# Nanobody substitutions against a lasso peptide biosynthesis protein

A binder to this site has to cover a patch of leucines, contributed by both helices and strands, while accommodating the glutamine, glutamate, threonine and exposed backbone beside it. The chemical problem is to bury nonpolar surface without leaving polar groups short of partners. The target is a lasso peptide biosynthesis protein from Falsiroseomonas, possibly a single domain of it, and the binder is a nanobody (VHH). All structures and binding effects are model predictions, and experiments might show something different.

Target sequence: MILAQARRFLETVWPEWHAERGRPLPAIPSTGTCGRSACFLQRVLAEAGQEARIRHGWFLAPGRPPARHAWVESTGLILDLTADQFGAPPLLGCPAPDARYRPGTDTADPSFQAARAVAVAAIWPRWQAATFLQSGGHPPG

Starting nanobody: QVQLQESGGGLVQPGGSLRLSCAASGSTFGILSMGWYRQPPGKQREWVATIISTGTIKYADSVKGRFAISRDNAKNTVYLQMNDLKPEDTAVYYCNALQNLEFSWGQGTQVTVSS

In silico complex, binder last:
């Protein structure tokens, strides 16, 4: 449930993130959100006690140039909630390595990481409220 | 969805051994990984070991060379052999599985390493 819950929650957040940029909602709302969305998912998993790290690199699709991408890896598994921007399933989980994912350097500008953390912190209380209601009012353990 | 039941925890002296079992029951199709986490007293849950559907095995640095994860596909059971146990290995050990993009957790088994 947690991956599907995180995806459904992000679907409520993506219009707000696009509105911050002054742009209309893309036809595929996950478009351009992979950095913040991966940061969010990493925190969701970590707070649930699941090992997780953010990876950066490229998504590879037939007939297209490599697209810059960010996703989560957990204990040897790729977990990606934004690959539908590239025509892949909206919830994607598979063993690493996978031919669709080319890891790059995980060197990220600290200001990008800080901005992503701020964006995630801003929506975090709303995430906690959503998971509390889905647990029947019982606090997540 | 899979149901996970841990067993094999207990009290053991430093230097001793225990083998934990995690039996998977119910719908077991589509399991991508099974593994072990532990929660020491007063600390956050931490990863221990994972076996992936491809057969790949990964360990946390703190347990390499002392712990061994294995799988018996006929019994849908994953094992954690814990050798050379130390007081810092004291924790509740949880079995974990990723199936159909959903994480499942067992209820945990207590391991206590004490003289």
């Amino acid at each position: 449930m947690i991956l599907a819950q995180a995806r459904r929650f992000l679907e409520t957040v993506w219009p707000e993130w696009h509105a911050e940029r002054g742009r209309p909602l893309p036809a595929i709302p996950s478009t351009g959100t992979c950095g913040r969305s991966a940061c969010f998912l990493q925190r969701v998993l970590a707070e649930a006690g699941q090992e997780a790290r953010i990876r950066h690199g490229w998504f590879l699709a037939p007939g297209r140039p490599p697209a810059r991408h960010a996703w989560v890896e957990s204990t040897g598994l790729i977990l990606d909630l934004t690959a539908d921007q590239f025509g892949a399933p909206p919830l994607l989980g598979c063993p690493a390595p996978d031919a669709r994912y080319r890891p790059g350097t995980d060197t990220a500008d600290p200001s990008f990481q800080a901005a992503r953390a701020v964006a995630v912190a801003a929506i975090w209380p709303r995430w906690q409220a959503a998971t509390f209601l889905q647990s029947g009012g019982h606090p997540p353990g | 969805q899979v149901q996970l039941q841990e067993s094999g925890g207990g009290l053991v002296q430093p230097g001793g051994s225990l083998r934990l079992s995690c039996a998977a029951s119910g719908s077991t199709f589509g399991i991508l990984s099974m593994g072990w986490y532990r929660q020491p007293p007063g600390k956050q849950r931490e990863w221990v070991a994972t076996i992936i559907s491809t057969g790949t095995i990964k360990y946390a640095d703190s347990v390499k060379g002392r712990f061994a994860i294995s799988r018996d596909n006929a019994k849908n059971t994953v094992y954690l052999q814990m050798n050379d146990l130390k007081p810092e290995d004291t924790a509740v050990y949880y079995c974990n599985a990723l199936q159909n993009l959903e994480f499942s957790w067992g209820q945990g088994t207590q391991v206590t390493v004490s003289s």

Residues are numbered sequentially along each chain, not by an antibody scheme. At the start, the binder's CDR3 lies against target residues that include L3, L45, L77 and L91. CDR2 covers the target's T75 to L77 and P95, while framework residues Y37 and W47 meet the region around target E51. Each variant is made from, and compared with, the best design so far, called the incumbent.

## T56K

T56K in CDR2 leaves computed binding about level. The threonine has no persistent contact with the target, and the longer lysine only grazes target A96. The added charge probably stays in solvent, and the starting design remains the incumbent.

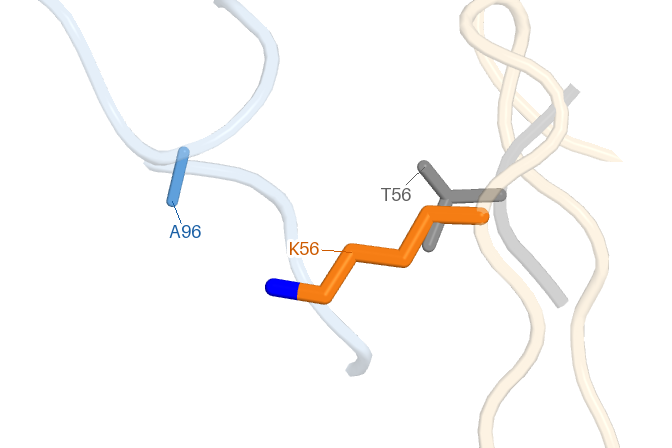
Close-up of T56K with target A96, showing the old side chain in gray, the new one in orange and the target's residues in blue. In every panel, a dashed line is a polar contact in that particular model; the text goes by what most predictions agree on, which may be fewer bonds.

## L101R

With L101R in CDR3, computed binding goes down sharply. The leucine rests against target L91, L92 and G93, whereas the arginine variant cannot be placed on the target with confidence. A likely reason is that this nonpolar surface offers nothing to compensate a charged group for lost water. Leucine is kept.

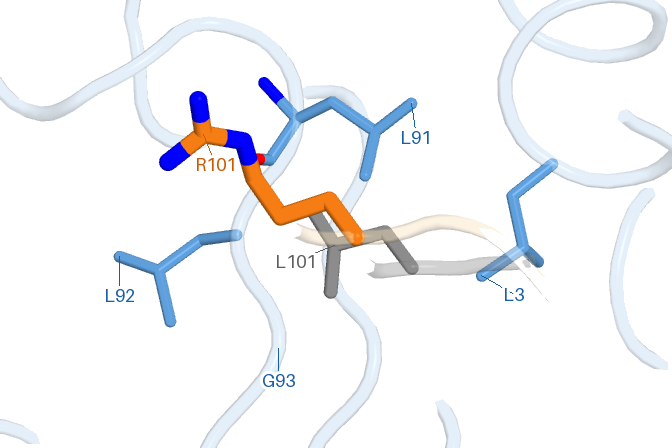
Close-up of L101R with target L3, L91, L92 and G93.

## L101I

L101I performs much like the incumbent in silico. Isoleucine still meets target L91 and G93 but exchanges L92 for L3, and the binder's F103 loses contact with target I2. The surface appears to accept either branching pattern in a hydrocarbon side chain of this size. The substitution is not adopted.

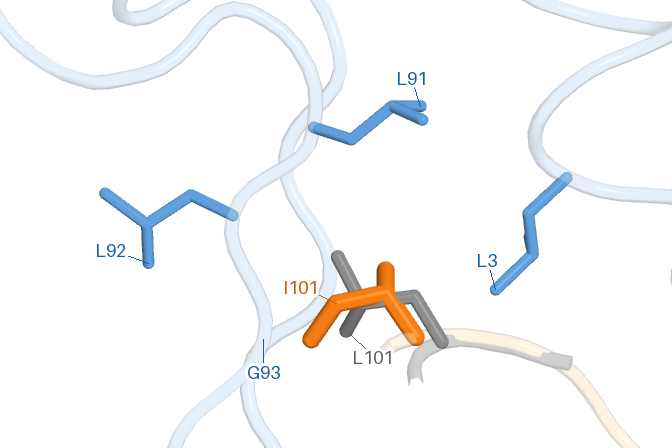
Close-up of L101I with target L3, L91, L92 and G93.

## I52L

The CDR2 substitution I52L is predicted to stabilize the complex. Isoleucine contacts target G76, L77 and P95; leucine retains G76 and L77 only, and the binder's L101 also loses target L92. These contacts do not explain the gain, although moving the branch point away from the backbone may ease the fit. This variant becomes the incumbent.

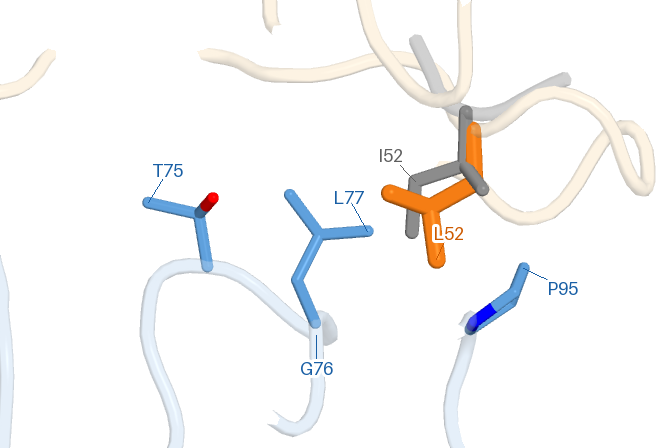
Close-up of I52L with target T75, G76, L77 and P95.

## L101W

L101W underperforms in silico by a wide margin. In the incumbent, leucine touches target L91 and G93, and tryptophan extends this to L3 and L92. Broader contact therefore does not ensure a better result. The indole may be too bulky to sit comfortably here, but the contacts themselves reveal no cause. Leucine stays.

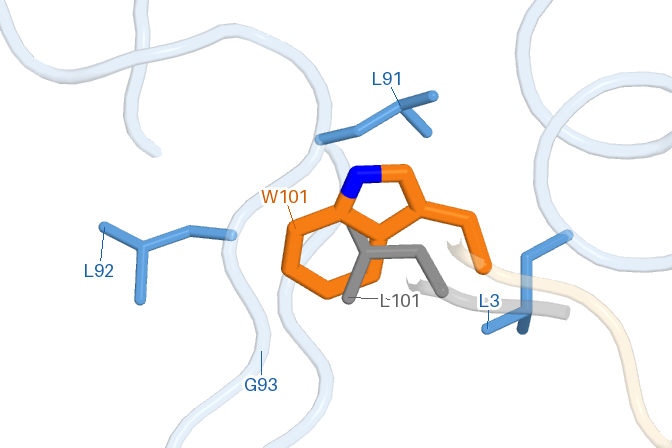
Close-up of L101W with target L3, L91, L92 and G93.

## S33T

S33T in CDR1 is predicted to destabilize the complex severely. Serine lies against target L77, and with threonine no reliable binding arrangement emerges. Since the two differ by only a methyl group, the space next to L77 may be very tight, or the branched residue may disturb the binder's local structure. Serine is retained.

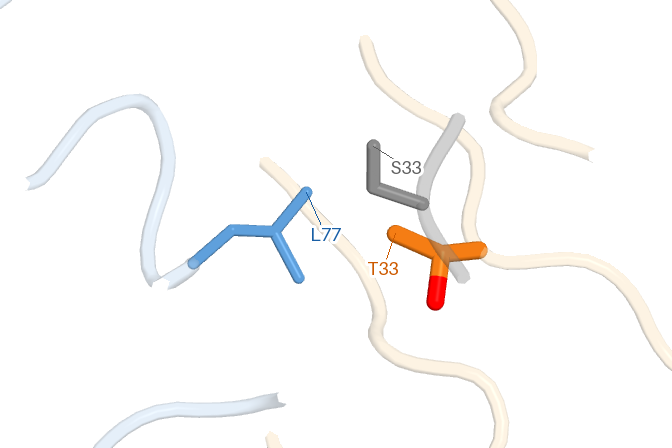
Close-up of S33T with target L77.

## K58N

Computed binding goes up with K58N in CDR2. Lysine only brushes target T75 and G76, whereas asparagine forms a hydrogen bond to the backbone of T75. Elsewhere, the binder's L52 gains contact with target P95 and its E102 loses target M1. A short amide plausibly suits this exposed backbone better than a long, flexible cation. The new incumbent carries I52L and K58N.

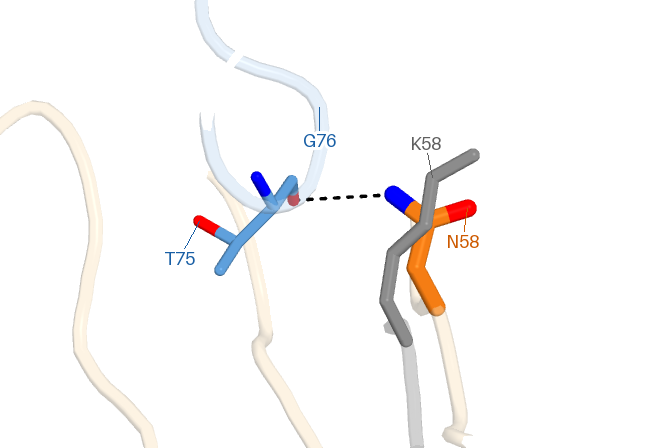
Close-up of K58N with target T75 and G76.

## L98F and L101F

Made together in CDR3, L98F and L101F outperform the incumbent in silico. At position 98, leucine touches only target L77, while phenylalanine also reaches L3 and L79. At position 101, the ring keeps target L3 and L91 and trades G93 for L92. The binder's E102 regains target M1, and its F103 picks up target L77.

The rings probably cover the leucine patch more completely, though this variant alone cannot assign the gain to either one. Both are carried forward.

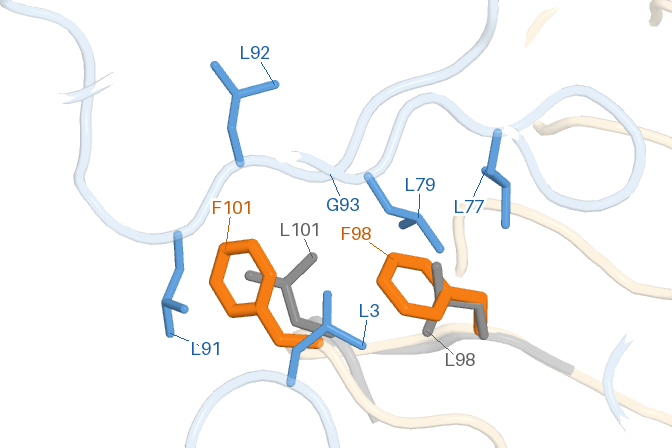
Close-up of L98F and L101F with target L3, L77, L79, L91, L92 and G93.

## F101L

Reverting one ring with F101L makes little difference to computed binding. Phenylalanine contacts target L3, L91 and L92, and leucine keeps only L91. Because F98 is still present, the result points to L98F as the main source of the preceding gain. The incumbent retains F101.

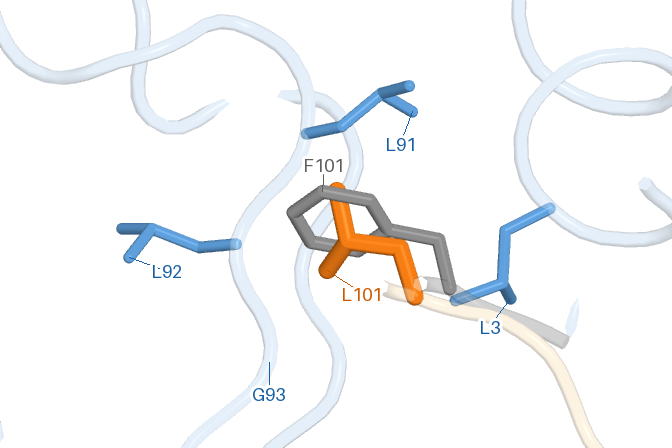
Close-up of F101L with target L3, L91, L92 and G93.

## F103R

F103R in CDR3 sends computed binding steeply down. The phenylalanine sits among target L45, Q50, L77 and L79. Arginine stays against Q50 and hydrogen-bonds to it and to target T75, but gives up the leucines. The binder's Y37 also loses its packing against target Q50 and its bond to the E51 backbone, and binder N58 loses its bond to the T75 backbone.

The new polar contacts apparently cannot repay the loss of the buried ring and the neighboring interactions. F103 is kept.

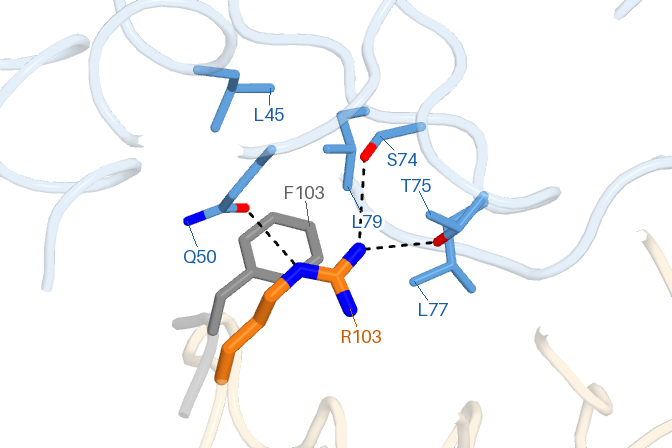
Close-up of F103R with target L45, Q50, S74, T75, L77 and L79.

## T50Q

The CDR2 variant T50Q underperforms badly in silico. Threonine rests against target T75, while glutamine leaves the binder's placement uncertain, so no new contacts can be assigned. The longer polar side chain may not fit where the two surfaces approach closely. The incumbent is unchanged.

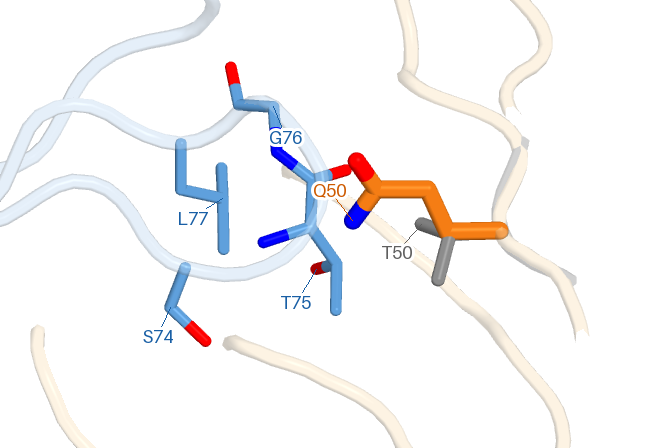
Close-up of T50Q, with the variant laid onto the earlier design's pose, showing target S74, T75, G76 and L77.

## S53T

S53T in CDR2 has no appreciable effect on computed binding. Serine and threonine both make only glancing contact with target P95, suggesting that the extra methyl group has room but little to bury. Serine stays.

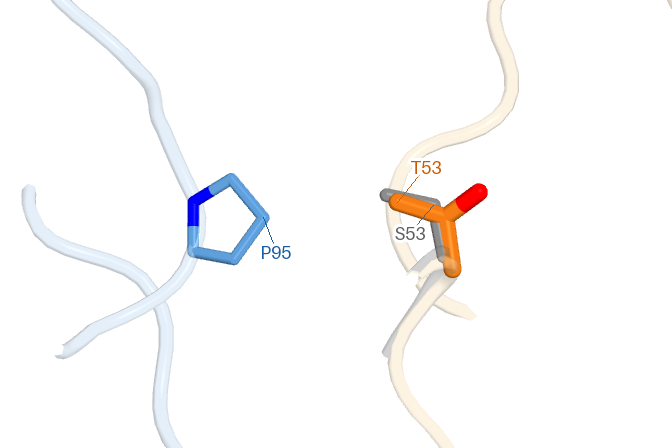
Close-up of S53T with target P95.

## F103L

F103L is predicted to destabilize the complex greatly. Where phenylalanine engages target L45, Q50, L77 and L79, leucine holds no lasting contact, and the binder shifts on the target. Binder N58 loses its bond to the target's T75 backbone, and framework W105 separates from target Q50. Together with the arginine result, this suggests that nonpolar character is not enough and that the ring's size and shape anchor the binder. The substitution is discarded.

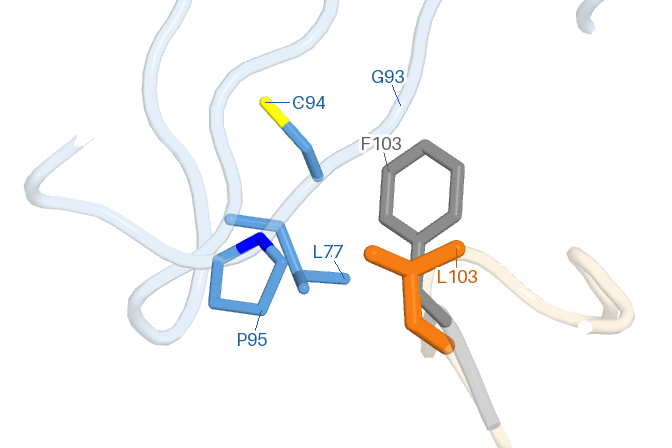
Close-up of F103L, with the old binder laid onto the new pose, showing target L77, G93, C94 and P95.

## S53Q

In silico, S53Q is roughly on a par with the incumbent. Despite its length, glutamine merely skims target P95, as serine does, and its amide probably remains solvated. It is not carried forward.

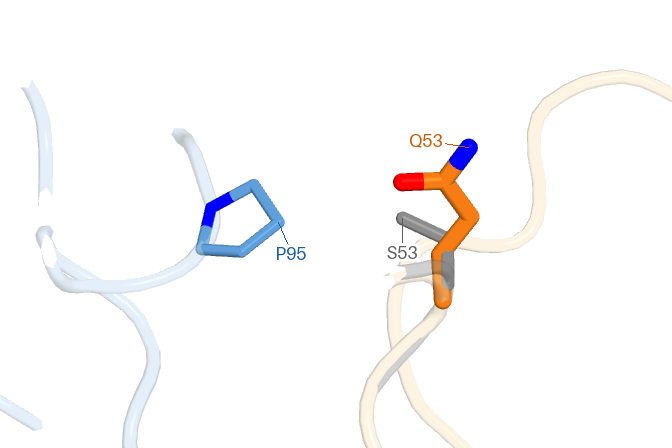
Close-up of S53Q with target P95.

## S53A

Computed binding also holds steady with S53A. Alanine gives up serine's faint contact with target P95, so neither that contact nor the hydroxyl seems to contribute much. The incumbent keeps serine.

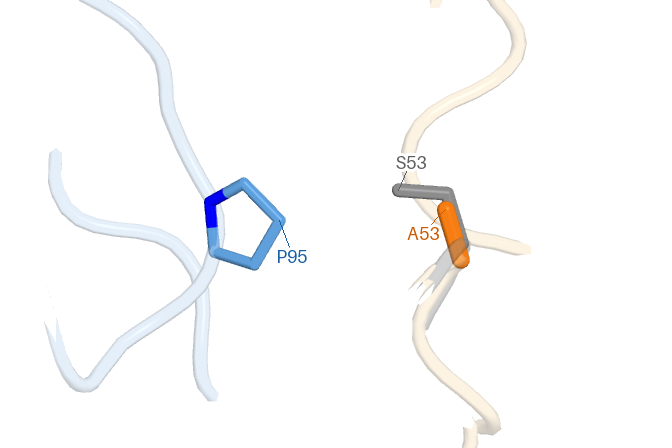
Close-up of S53A with target P95.

## E102I

E102I in CDR3 is predicted to leave the stability of the complex essentially unchanged. Glutamate lies against target M1 and hydrogen-bonds to its backbone; isoleucine preserves the contact without the bond. A bond at an exposed chain terminus may be worth little in competition with water. Glutamate remains.

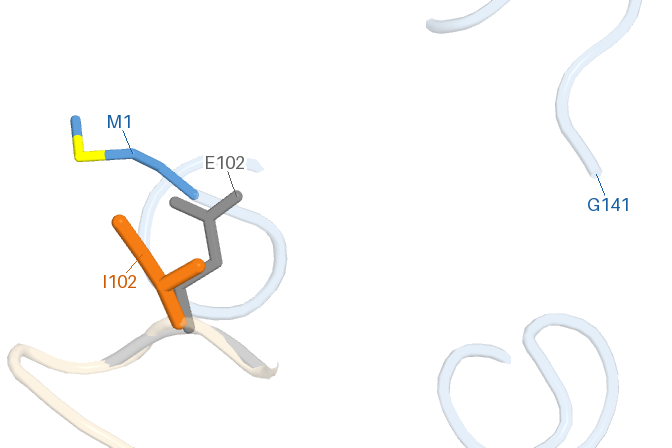
Close-up of E102I with target M1 and G141.

## The final design

The best design combines I52L, K58N, L98F and L101F. It far outperforms the starting nanobody in silico, and its interface is predicted with confidence.

Final nanobody: QVQLQESGGGLVQPGGSLRLSCAASGSTFGILSMGWYRQPPGKQREWVATILSTGTINYADSVKGRFAISRDNAKNTVYLQMNDLKPEDTAVYYCNAFQNFEFSWGQGTQVTVSS

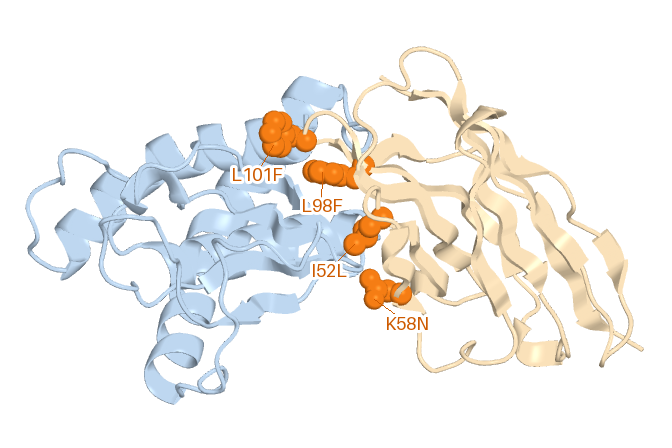
The whole final complex, with the target in pale blue, the binder in pale orange and the side chains that differ from the start as orange spheres.

## What this target wants from a binder

The predictions favor phenylalanine at binder positions 98 and 103, covering target L3, L45, L77 and L79. Position 103 accepts neither arginine nor leucine. Position 101, beside target L91, suits a medium-sized nonpolar residue such as leucine, isoleucine or phenylalanine, while arginine and tryptophan carry large predicted penalties.

Along the target's T75 to L77, the predictions favor leucine at binder position 52 and asparagine at 58, where its amide can reach the T75 backbone. They argue against enlarging the binder's S33 or T50, although only one replacement is tested at each. Framework Y37, W47 and W105 complete the modelled interface around target Q50 and E51, with Y37 supplying hydrogen bonds, but are not varied. Binder positions 53, 56 and 102 tolerate the substitutions tried, with no predicted benefit.